The target is the chloroplast 30S ribosomal protein 3 of the alga Chrysochromulina, or possibly one domain of it, and the binder is an antibody Fv.

Target sequence: MKLELKILWSNNFLGLAIDQTSTKCRLPITSYYFWPKTEAWEQLKIELAFKPWIKDREKAHILNSAAEVMNFWRANRNSEPFKEVINHFPDVNIVKINT

Starting Fv: VH: QVQLVQSGAEVKKPGASVKVSCKASGYTDTDLSPSWVRQAPGQGLEWMGVILIDDFVRYAQKLQGRVTMTTDTSTSTAYMELRSLRSDDTAVYYCARQIFSPLDVWGQGTTVTVSS VL: DIQMTQSPSSLSASVGDRVTITCRASEDISKRLSWYQQKPGKAPKLLIYAVNRLQTGVPSRFSGSGSGTDFTLTISSLQPEDFATYYCQQGYPEYTFGQGTKLEIK

A model of the two together, with the target as the first chain:
């Protein structure tokens, strides 16, 4: 049982969501939250707090990962090719959206 | 190019507190995302904590309750305060930028000596 | 906390040698592994992130590999300026460092 961070990457915003995955299934466990328009990190934290079967270490890891992507986006959204974005986070599901 | 410049060396007595500053300078279009690492004489690197996003701070469990990390975005300065100092807190204290999990830009280090 | 164990603790090698340093995590850290170089009296310098990605300005003789719990740093042809201590760091929640590997040039 593992958590997967999902990212919608745009020059103007990020969409963030978390799935719980296994070899047999994928369960969306949060909605998408869009940053910086909303407090997405806090919203993800609140949703994870309602999931007591998820280990605290996994919650900490996925929330740290979300913060790292958010920091990376803020620093590099206008200057890095998308291929390099994926290379920095090979274990995060990042999809570019052009809007 | 971003540079991190830290405050000068400090000598403290056991039981005192120390507050180290870390100022970002040069071109920057990013928020400061400070992580703090210390190194006792002749020892390895010890991660102390990080401010990952806005108000989210994570501290090393060993230091929880004795350390406070803050930023002042108006001056591009990060602060690390360590309280209730002990002799084994003698170390070089580094600030570093953590945009993603690695620490890509490091300050020059601040020597803190705790002696009775 | 996730413990990071480096081996060897110290190593002597000659210029031109191929050097391999290993790092083992007590738990699966996926690809959240970085390598640093530190010379005496200096701050550490990032060499490699995400297991195998070279930081800008790092010579191509440095490479990284591994996944999960077992990782390696390789210097394909050792140079005099590579004399230093090397650290791994996990990026899976606690950001802990390995204890370091001191590389001495004969």

The site centres on a helical stretch from Arg57 to Asn76, flanked by Trp41, a short helix carrying Glu84, Asn87 and His88, and the loop from Phe89 to Val92. Binder residues always carry a VH or VL label, and unlabelled residues belong to the target. Numbering runs sequentially along each chain, without an antibody numbering scheme.

All structures and outcomes here come from computed predictions, with no affinity measured. Each step makes replacements in the parent sequence, the best design up to that point, and is compared with it.

## Step 1: VH 101 and VL 53

VH Ser101Ile with VL Arg53Lys is predicted to destabilize the complex severely. In the parent, VH Ser101 grazes Glu68 and VL Arg53 rests against Asn87. The variant cannot be placed reliably, so we cannot separate the added bulk of isoleucine from the loss of arginine's broad guanidinium group. The parent stays.

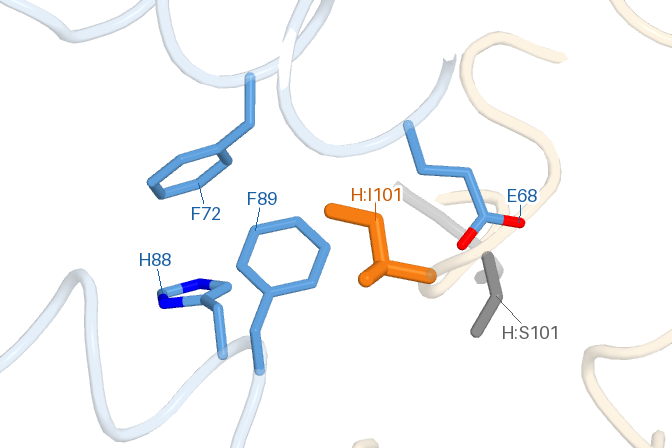
VH Ser101Ile, overlaid on the parent's pose near Glu68, Phe72, His88 and Phe89, with the old side chain gray, the new one orange and target residues blue. Only one of the repeated predictions is pictured each time, with dashes for its possible hydrogen bonds; a bond that most other predictions lack is treated as absent in the text.

## Step 2: VL 49, 53 and 92

Relative to the parent sequence, VL Tyr49Lys, Arg53Pro and Tyr92Leu greatly weaken the predicted association. The replacements remove a ring that hydrogen-bonds to His88, the arginine beside Asn87, and a ring that lies against Arg57 and His61 while bonding to Glu58. With no dependable pose, the loss cannot be apportioned, and all are dropped.

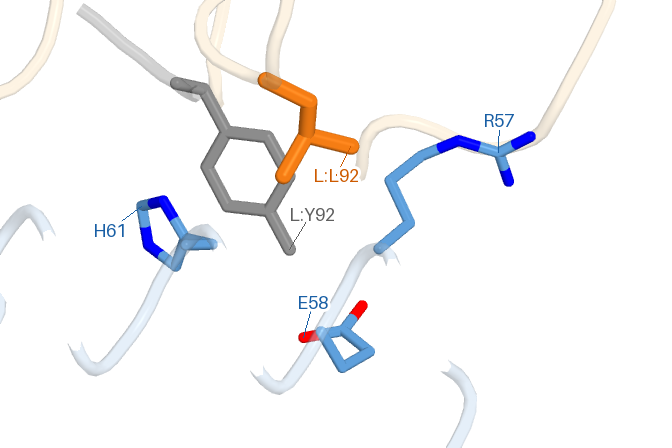
VL Tyr92Leu with Arg57, Glu58 and His61.

## Step 3: VH 30 and 99, VL 91

The binder with VH Thr30Tyr, VH Ile99His and VL Gly91Asp is expected to underperform the parent by a wide margin. VH Ile99 offers a nonpolar surface to Phe72 and Ala75, while the other two positions lie at the edge of contact. An aspartate near Glu68 could be repelled, but no convincing pose emerges to check this. None is kept.

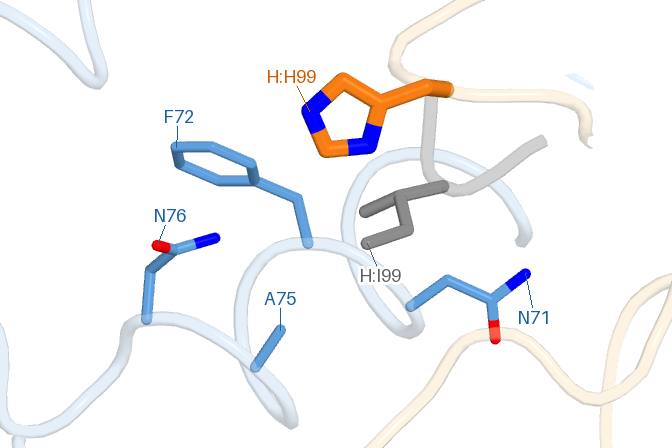
VH Ile99His with Asn71, Phe72, Ala75 and Asn76.

## Step 4: VL 95

VL Tyr95Phe sharply destabilizes the modelled complex. The parent's tyrosine, in CDR-L3, hydrogen-bonds to Asn64 and Glu68 on the central helix. Phenylalanine lacks only the hydroxyl, yet the binder no longer settles into a trustworthy position. We infer that this polar group anchors the interface, and tyrosine stays.

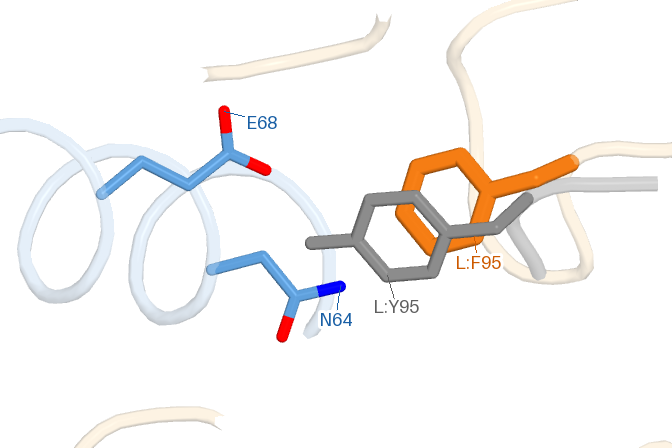
VL Tyr95Phe with Asn64 and Glu68.

## Step 5: VL 49 and 92

Compared with the parent, VL Tyr49Ser and Tyr92Arg weaken the computed association. Serine loses the hold on His88. Arginine exchanges the tyrosine's contacts with Arg57, Glu58 and His61 for a salt bridge to Asp91, and CDR-H2 contacts shift too. The new ion pair apparently fails to repay what is lost, and the parent is retained.

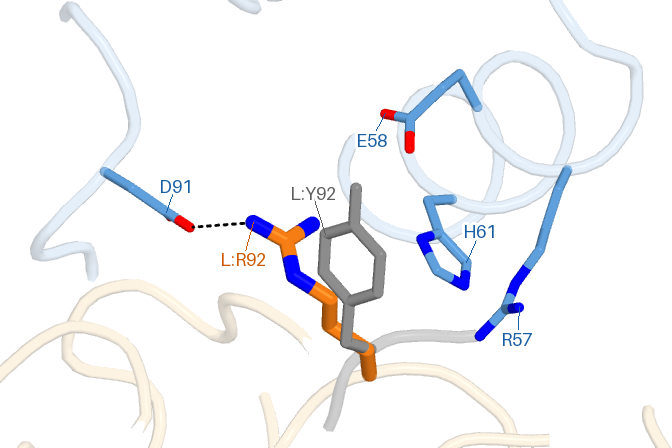
VL Tyr92Arg with Arg57, Glu58, His61 and Asp91.

## Step 6: VH 56

The binder with VH Phe56Tyr is predicted to outbind the parent. This CDR-H2 ring keeps its contact with Trp41 and now also touches and hydrogen-bonds to Asn64. VH Arg58 gives up its own bond to Asn64, while VH Ser33 gains one to Asn71. Tyrosine seems to suit a spot where an aromatic surface adjoins an amide. This variant becomes the parent sequence.

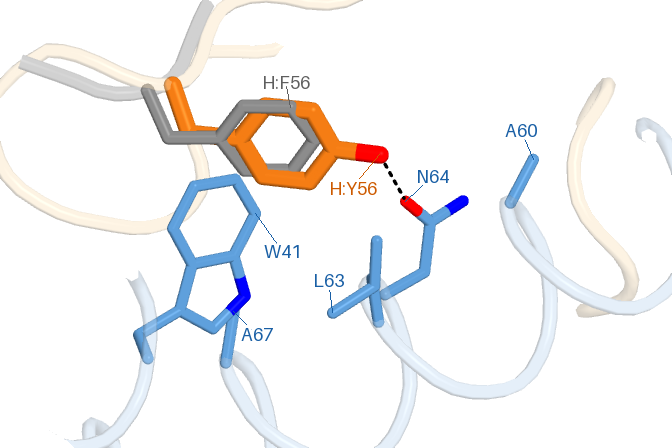
VH Phe56Tyr with Trp41, Ala60, Leu63, Asn64 and Ala67.

## Step 7: VL 95

VL Tyr95Ala is computed to destabilize the complex greatly. Alanine removes the ring along with the hydroxyl that bonds to Asn64 and Glu68, and the pose becomes uncertain. As in step 4, the likely cause is the loss of those hydrogen bonds. The parent stands.

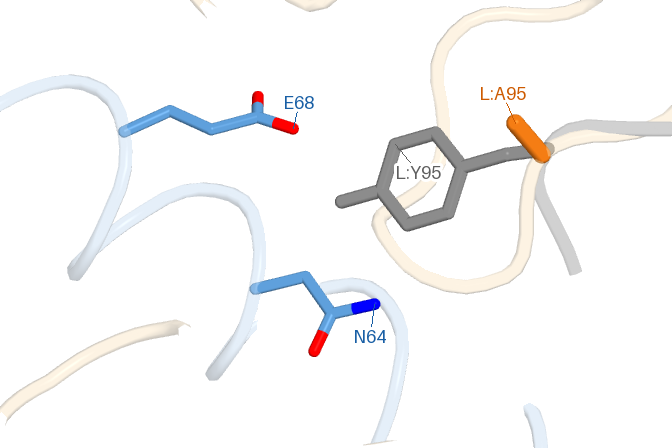
VL Tyr95Ala, overlaid on the parent's pose, with Asn64 and Glu68.

## Step 8: VH 54 and 100, VL 53

Relative to the parent, VH Asp54His, VH Phe100Gly and VL Arg53Asn strengthen the predicted association. VH position 54 trades a faint contact with Arg74 for faint ones with Trp35 and Glu39. Glycine surrenders most of the phenylalanine's packing against Phe72, His88 and Phe89. VL Asn53 stays against Asn87 and bonds to its backbone, and VL Tyr49 gains a bond to Glu84.

The new polar contacts may outweigh the lost ring, but no replacement can be credited alone. All three enter the parent sequence.

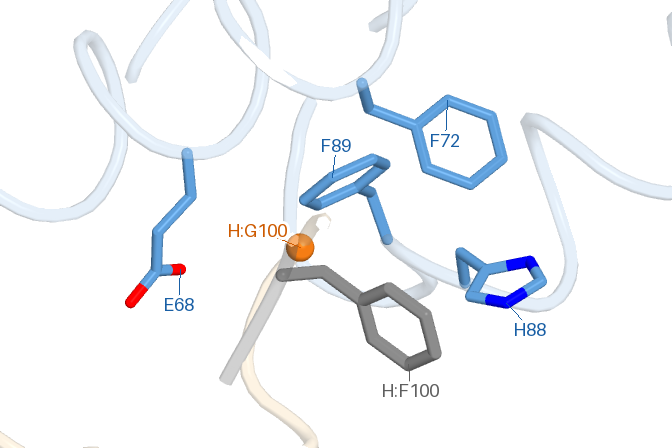
VH Phe100Gly with Glu68, Phe72, His88 and Phe89.

## Step 9: VL 49

The binder with VL Tyr49Phe roughly matches the parent in predicted binding. This framework residue loses its hydrogen bond to Glu84 but keeps its ring against His88. Unlike the hydroxyl at VL 95, this one appears dispensable. With no clear gain, tyrosine remains.

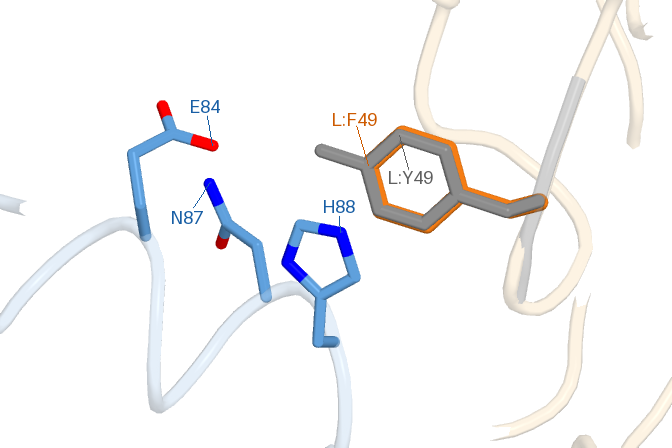
VL Tyr49Phe with Glu84, Asn87 and His88.

## Step 10: VH 33 and 101

VH Ser33Gly with VH Ser101Pro destabilizes the modelled complex. Glycine forfeits the hydrogen bond to Asn71, while proline presses more closely on Glu68 without being able to donate a bond to it. Both can also alter loop shape, which may explain why VH Ile99 leaves Ala75. Neither is carried forward.

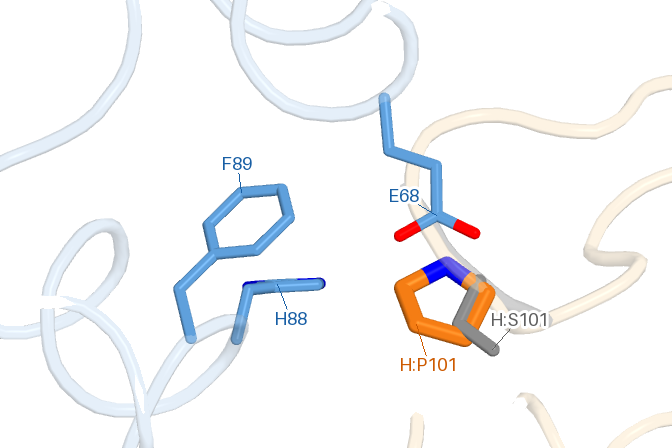
VH Ser101Pro with Glu68, His88 and Phe89.

## Step 11: VH 29 and 58

Against the parent, VH Asp29Phe and Arg58Asn weaken the expected association considerably. VH position 29 makes no lasting target contact in either form, and the new asparagine gains a bond to Asn64. Other contacts come and go, with VH Leu52 leaving Asn64. These changes do not readily explain so large a loss. The parent is kept.

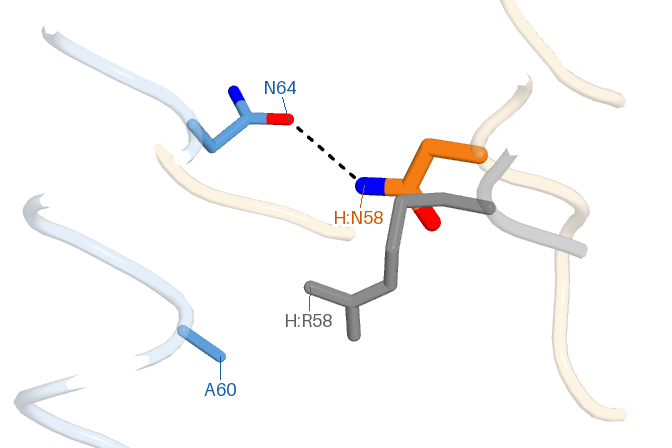
VH Arg58Asn with Ala60 and Asn64.

## Step 12: VL 95

The binder with VL Tyr95Phe, made now in the current parent, is predicted to fall far short of it. Here the tyrosine lies against Glu68 and bonds to it, whereas phenylalanine only brushes Asn64 and Glu68. VL hydrogen bonds to Glu84, Asn87 and Asp91 also disappear, suggesting that the hydroxyl helps seat the whole domain. Tyrosine stays.

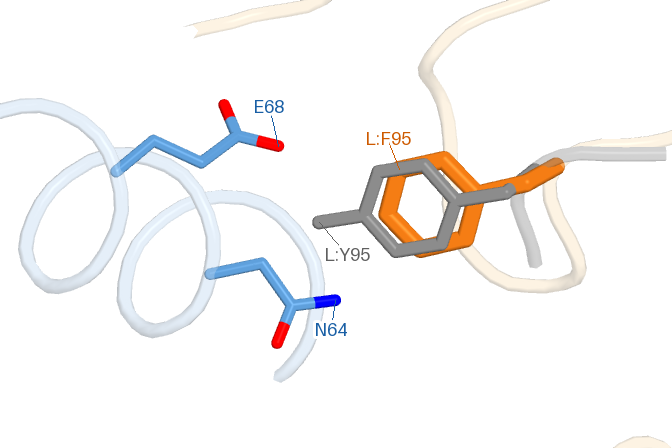
VL Tyr95Phe beside Asn64 and Glu68.

## Step 13: VH 99, VL 32 and 50

VH Ile99Val, VL Arg32Glu and VL Ala50Lys together are predicted to destabilize the complex severely. VL Arg32 forms salt bridges with Glu68 and Asp91 and bonds to Ser65, so glutamate would put a negative charge between two acids. That is a plausible cause, but lysine may also crowd Pro90, and valine offers less surface to Phe72 and Ala75. No reliable pose results, and the parent stays.

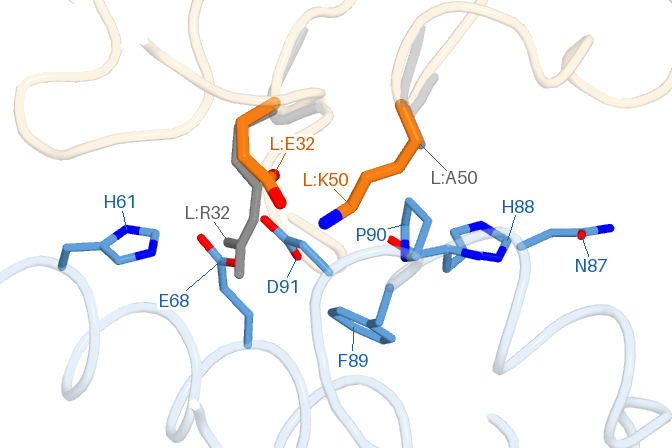
VL Arg32Glu and Ala50Lys, overlaid on the parent's pose, with His61, Glu68 and the stretch from Asn87 to Asp91.

## Step 14: VH 31 and 52, VL 91

Relative to the parent, VH Asp31Leu, VH Leu52Ile and VL Gly91Phe weaken the computed association. Leucine abandons the aspartate's salt bridge to Arg74. Isoleucine preserves the packing against Asn64 and Ala67 and adds a backbone bond to Asn71, while phenylalanine merely skims His61. The lost ion pair may contribute, though it is not isolated. All are discarded.

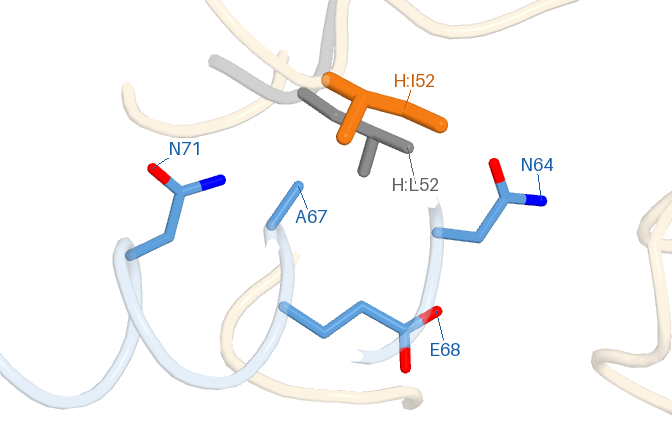
VH Leu52Ile with Asn64, Ala67, Glu68 and Asn71.

## Step 15: VL 49

The binder with VL Tyr49Val is expected to underperform the parent. Valine still touches His88 but cannot bond to Glu84, and contacts with Ala60 and Ala75 lapse elsewhere. Since phenylalanine loses the same bond at no evident cost, valine's smaller size or branched shape is the likelier problem. Tyrosine is retained.

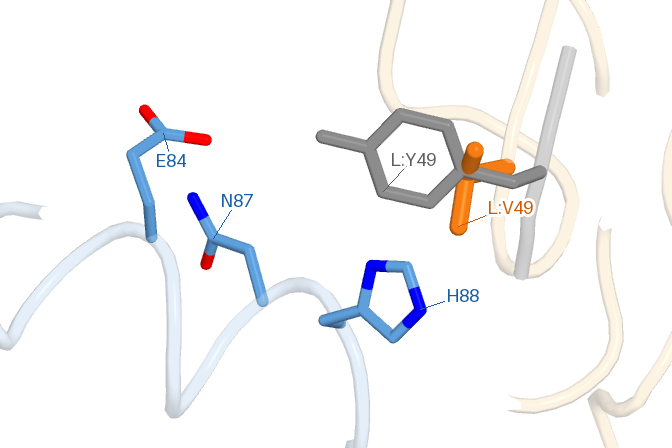
VL Tyr49Val with Glu84, Asn87 and His88.

## Step 16: VL 53

VL Asn53Leu is predicted to destabilize the complex. Leucine is similar in size and still meets Asn87, but it cannot bond to that residue's backbone, and VL Tyr49 loses its bond to Glu84. This CDR-L2 position seems to benefit from a suitably placed polar group, so asparagine stays.

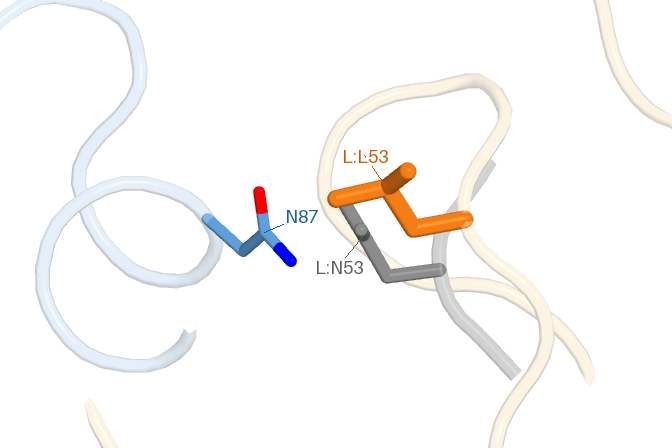
VL Asn53Leu with Asn87.

## Step 17: VH 99 and VL 93

Compared with the parent, VH Ile99Tyr and VL Pro93Val strengthen the modelled association. Tyrosine keeps Phe72, exchanges Ala75 for His88 and hydrogen-bonds to Asn76. Valine rests against Arg57, giving up the proline's contacts with Ala60, His61 and Asn64. Elsewhere VH Gln98 bonds to Glu68 and VH Tyr56 reaches Leu63, while VH Leu52 and Ile53 lose some packing.

A hydroxyl-bearing ring plausibly suits this aromatic patch with its polar rim, but the two replacements share the credit. Both join the parent sequence.

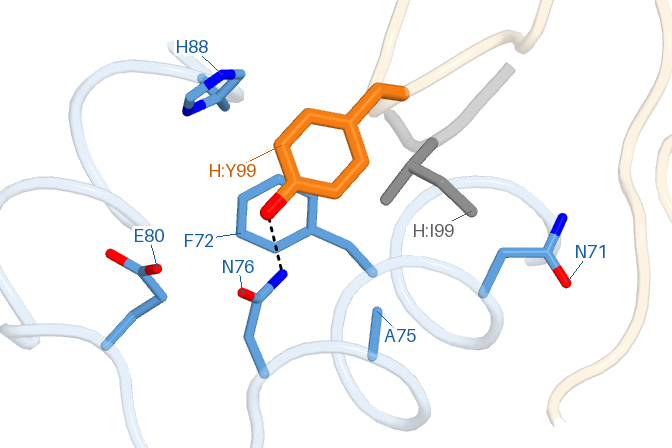
VH Ile99Tyr with Asn71, Phe72, Ala75, Asn76, Glu80 and His88.

## Step 18: VH 53, VL 31 and 49

The binder with VH Ile53Phe, VL Lys31Glu and VL Tyr49Leu is predicted to bind about as well as the parent. Phenylalanine adds Met70 to the contacts with Trp41 and Ala67, and glutamate touches Pro90 as lysine does. Leucine keeps His88 but loses Glu84 and Asn87. Gains and losses may cancel, and the parent is unchanged.

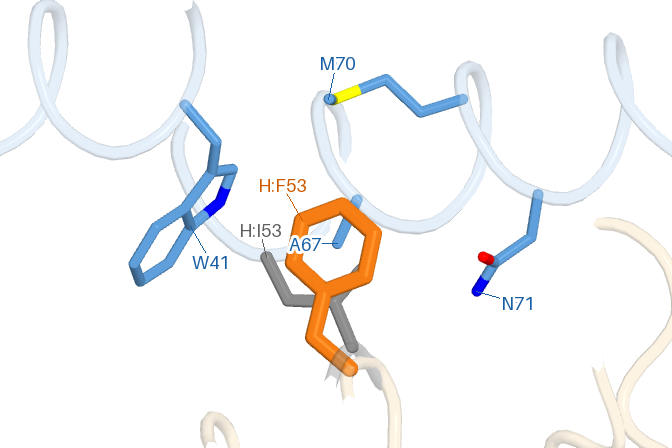
VH Ile53Phe with Trp41, Ala67, Met70 and Asn71.

## What the target asks of a binder

The best design is the product of step 17, and its predicted binding is far better than that of the start. It carries VH Asp54His, Phe56Tyr, Ile99Tyr and Phe100Gly, with VL Arg53Asn and Pro93Val.

Final Fv: VH: QVQLVQSGAEVKKPGASVKVSCKASGYTDTDLSPSWVRQAPGQGLEWMGVILIHDYVRYAQKLQGRVTMTTDTSTSTAYMELRSLRSDDTAVYYCARQYGSPLDVWGQGTTVTVSS VL: DIQMTQSPSSLSASVGDRVTITCRASEDISKRLSWYQQKPGKAPKLLIYAVNNLQTGVPSRFSGSGSGTDFTLTISSLQPEDFATYYCQQGYVEYTFGQGTKLEIK

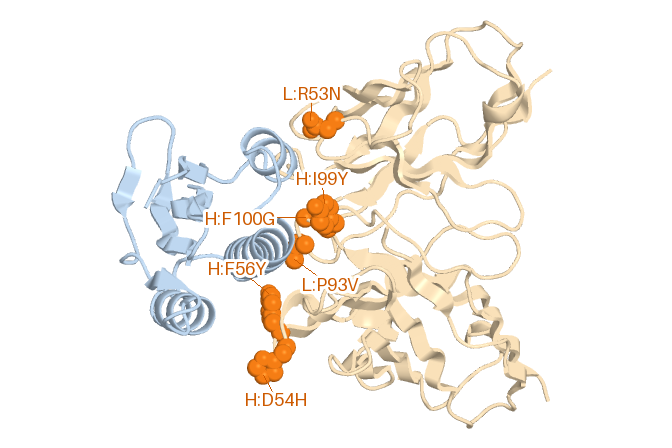
The whole final complex, with the target pale blue, the binder pale orange and side chains that differ from the start as orange spheres.

The predictions favor tyrosines that bring hydrogen bonds to the central helix. The clearest cases are VL Tyr95, facing Asn64 and Glu68, and VH Tyr56, spanning Trp41, Leu63 and Asn64. VH Tyr99 follows the same pattern at Phe72, His88 and Asn76, although it is tested only in combination. Along the flanking helix, the models favor a sizeable side chain at VL 49 against His88, with the hydroxyl optional, and asparagine over leucine at VL 53.

The favored design also matches the target's charges, with VL Arg32 between Glu68 and Asp91, VH Asp31 at Arg74, and VL Glu27 and Asp28 at Arg57 and Lys2. None of these pairs is tested alone, nor is the like-charge approach of VH Asp55 to Glu42.

The predictions argue most firmly against removing the VL Tyr95 hydroxyl, and also against valine at VL 49. On weaker evidence, they discourage acidic side chains near Glu68 and giving up the ring at VL 92, which lies against His61.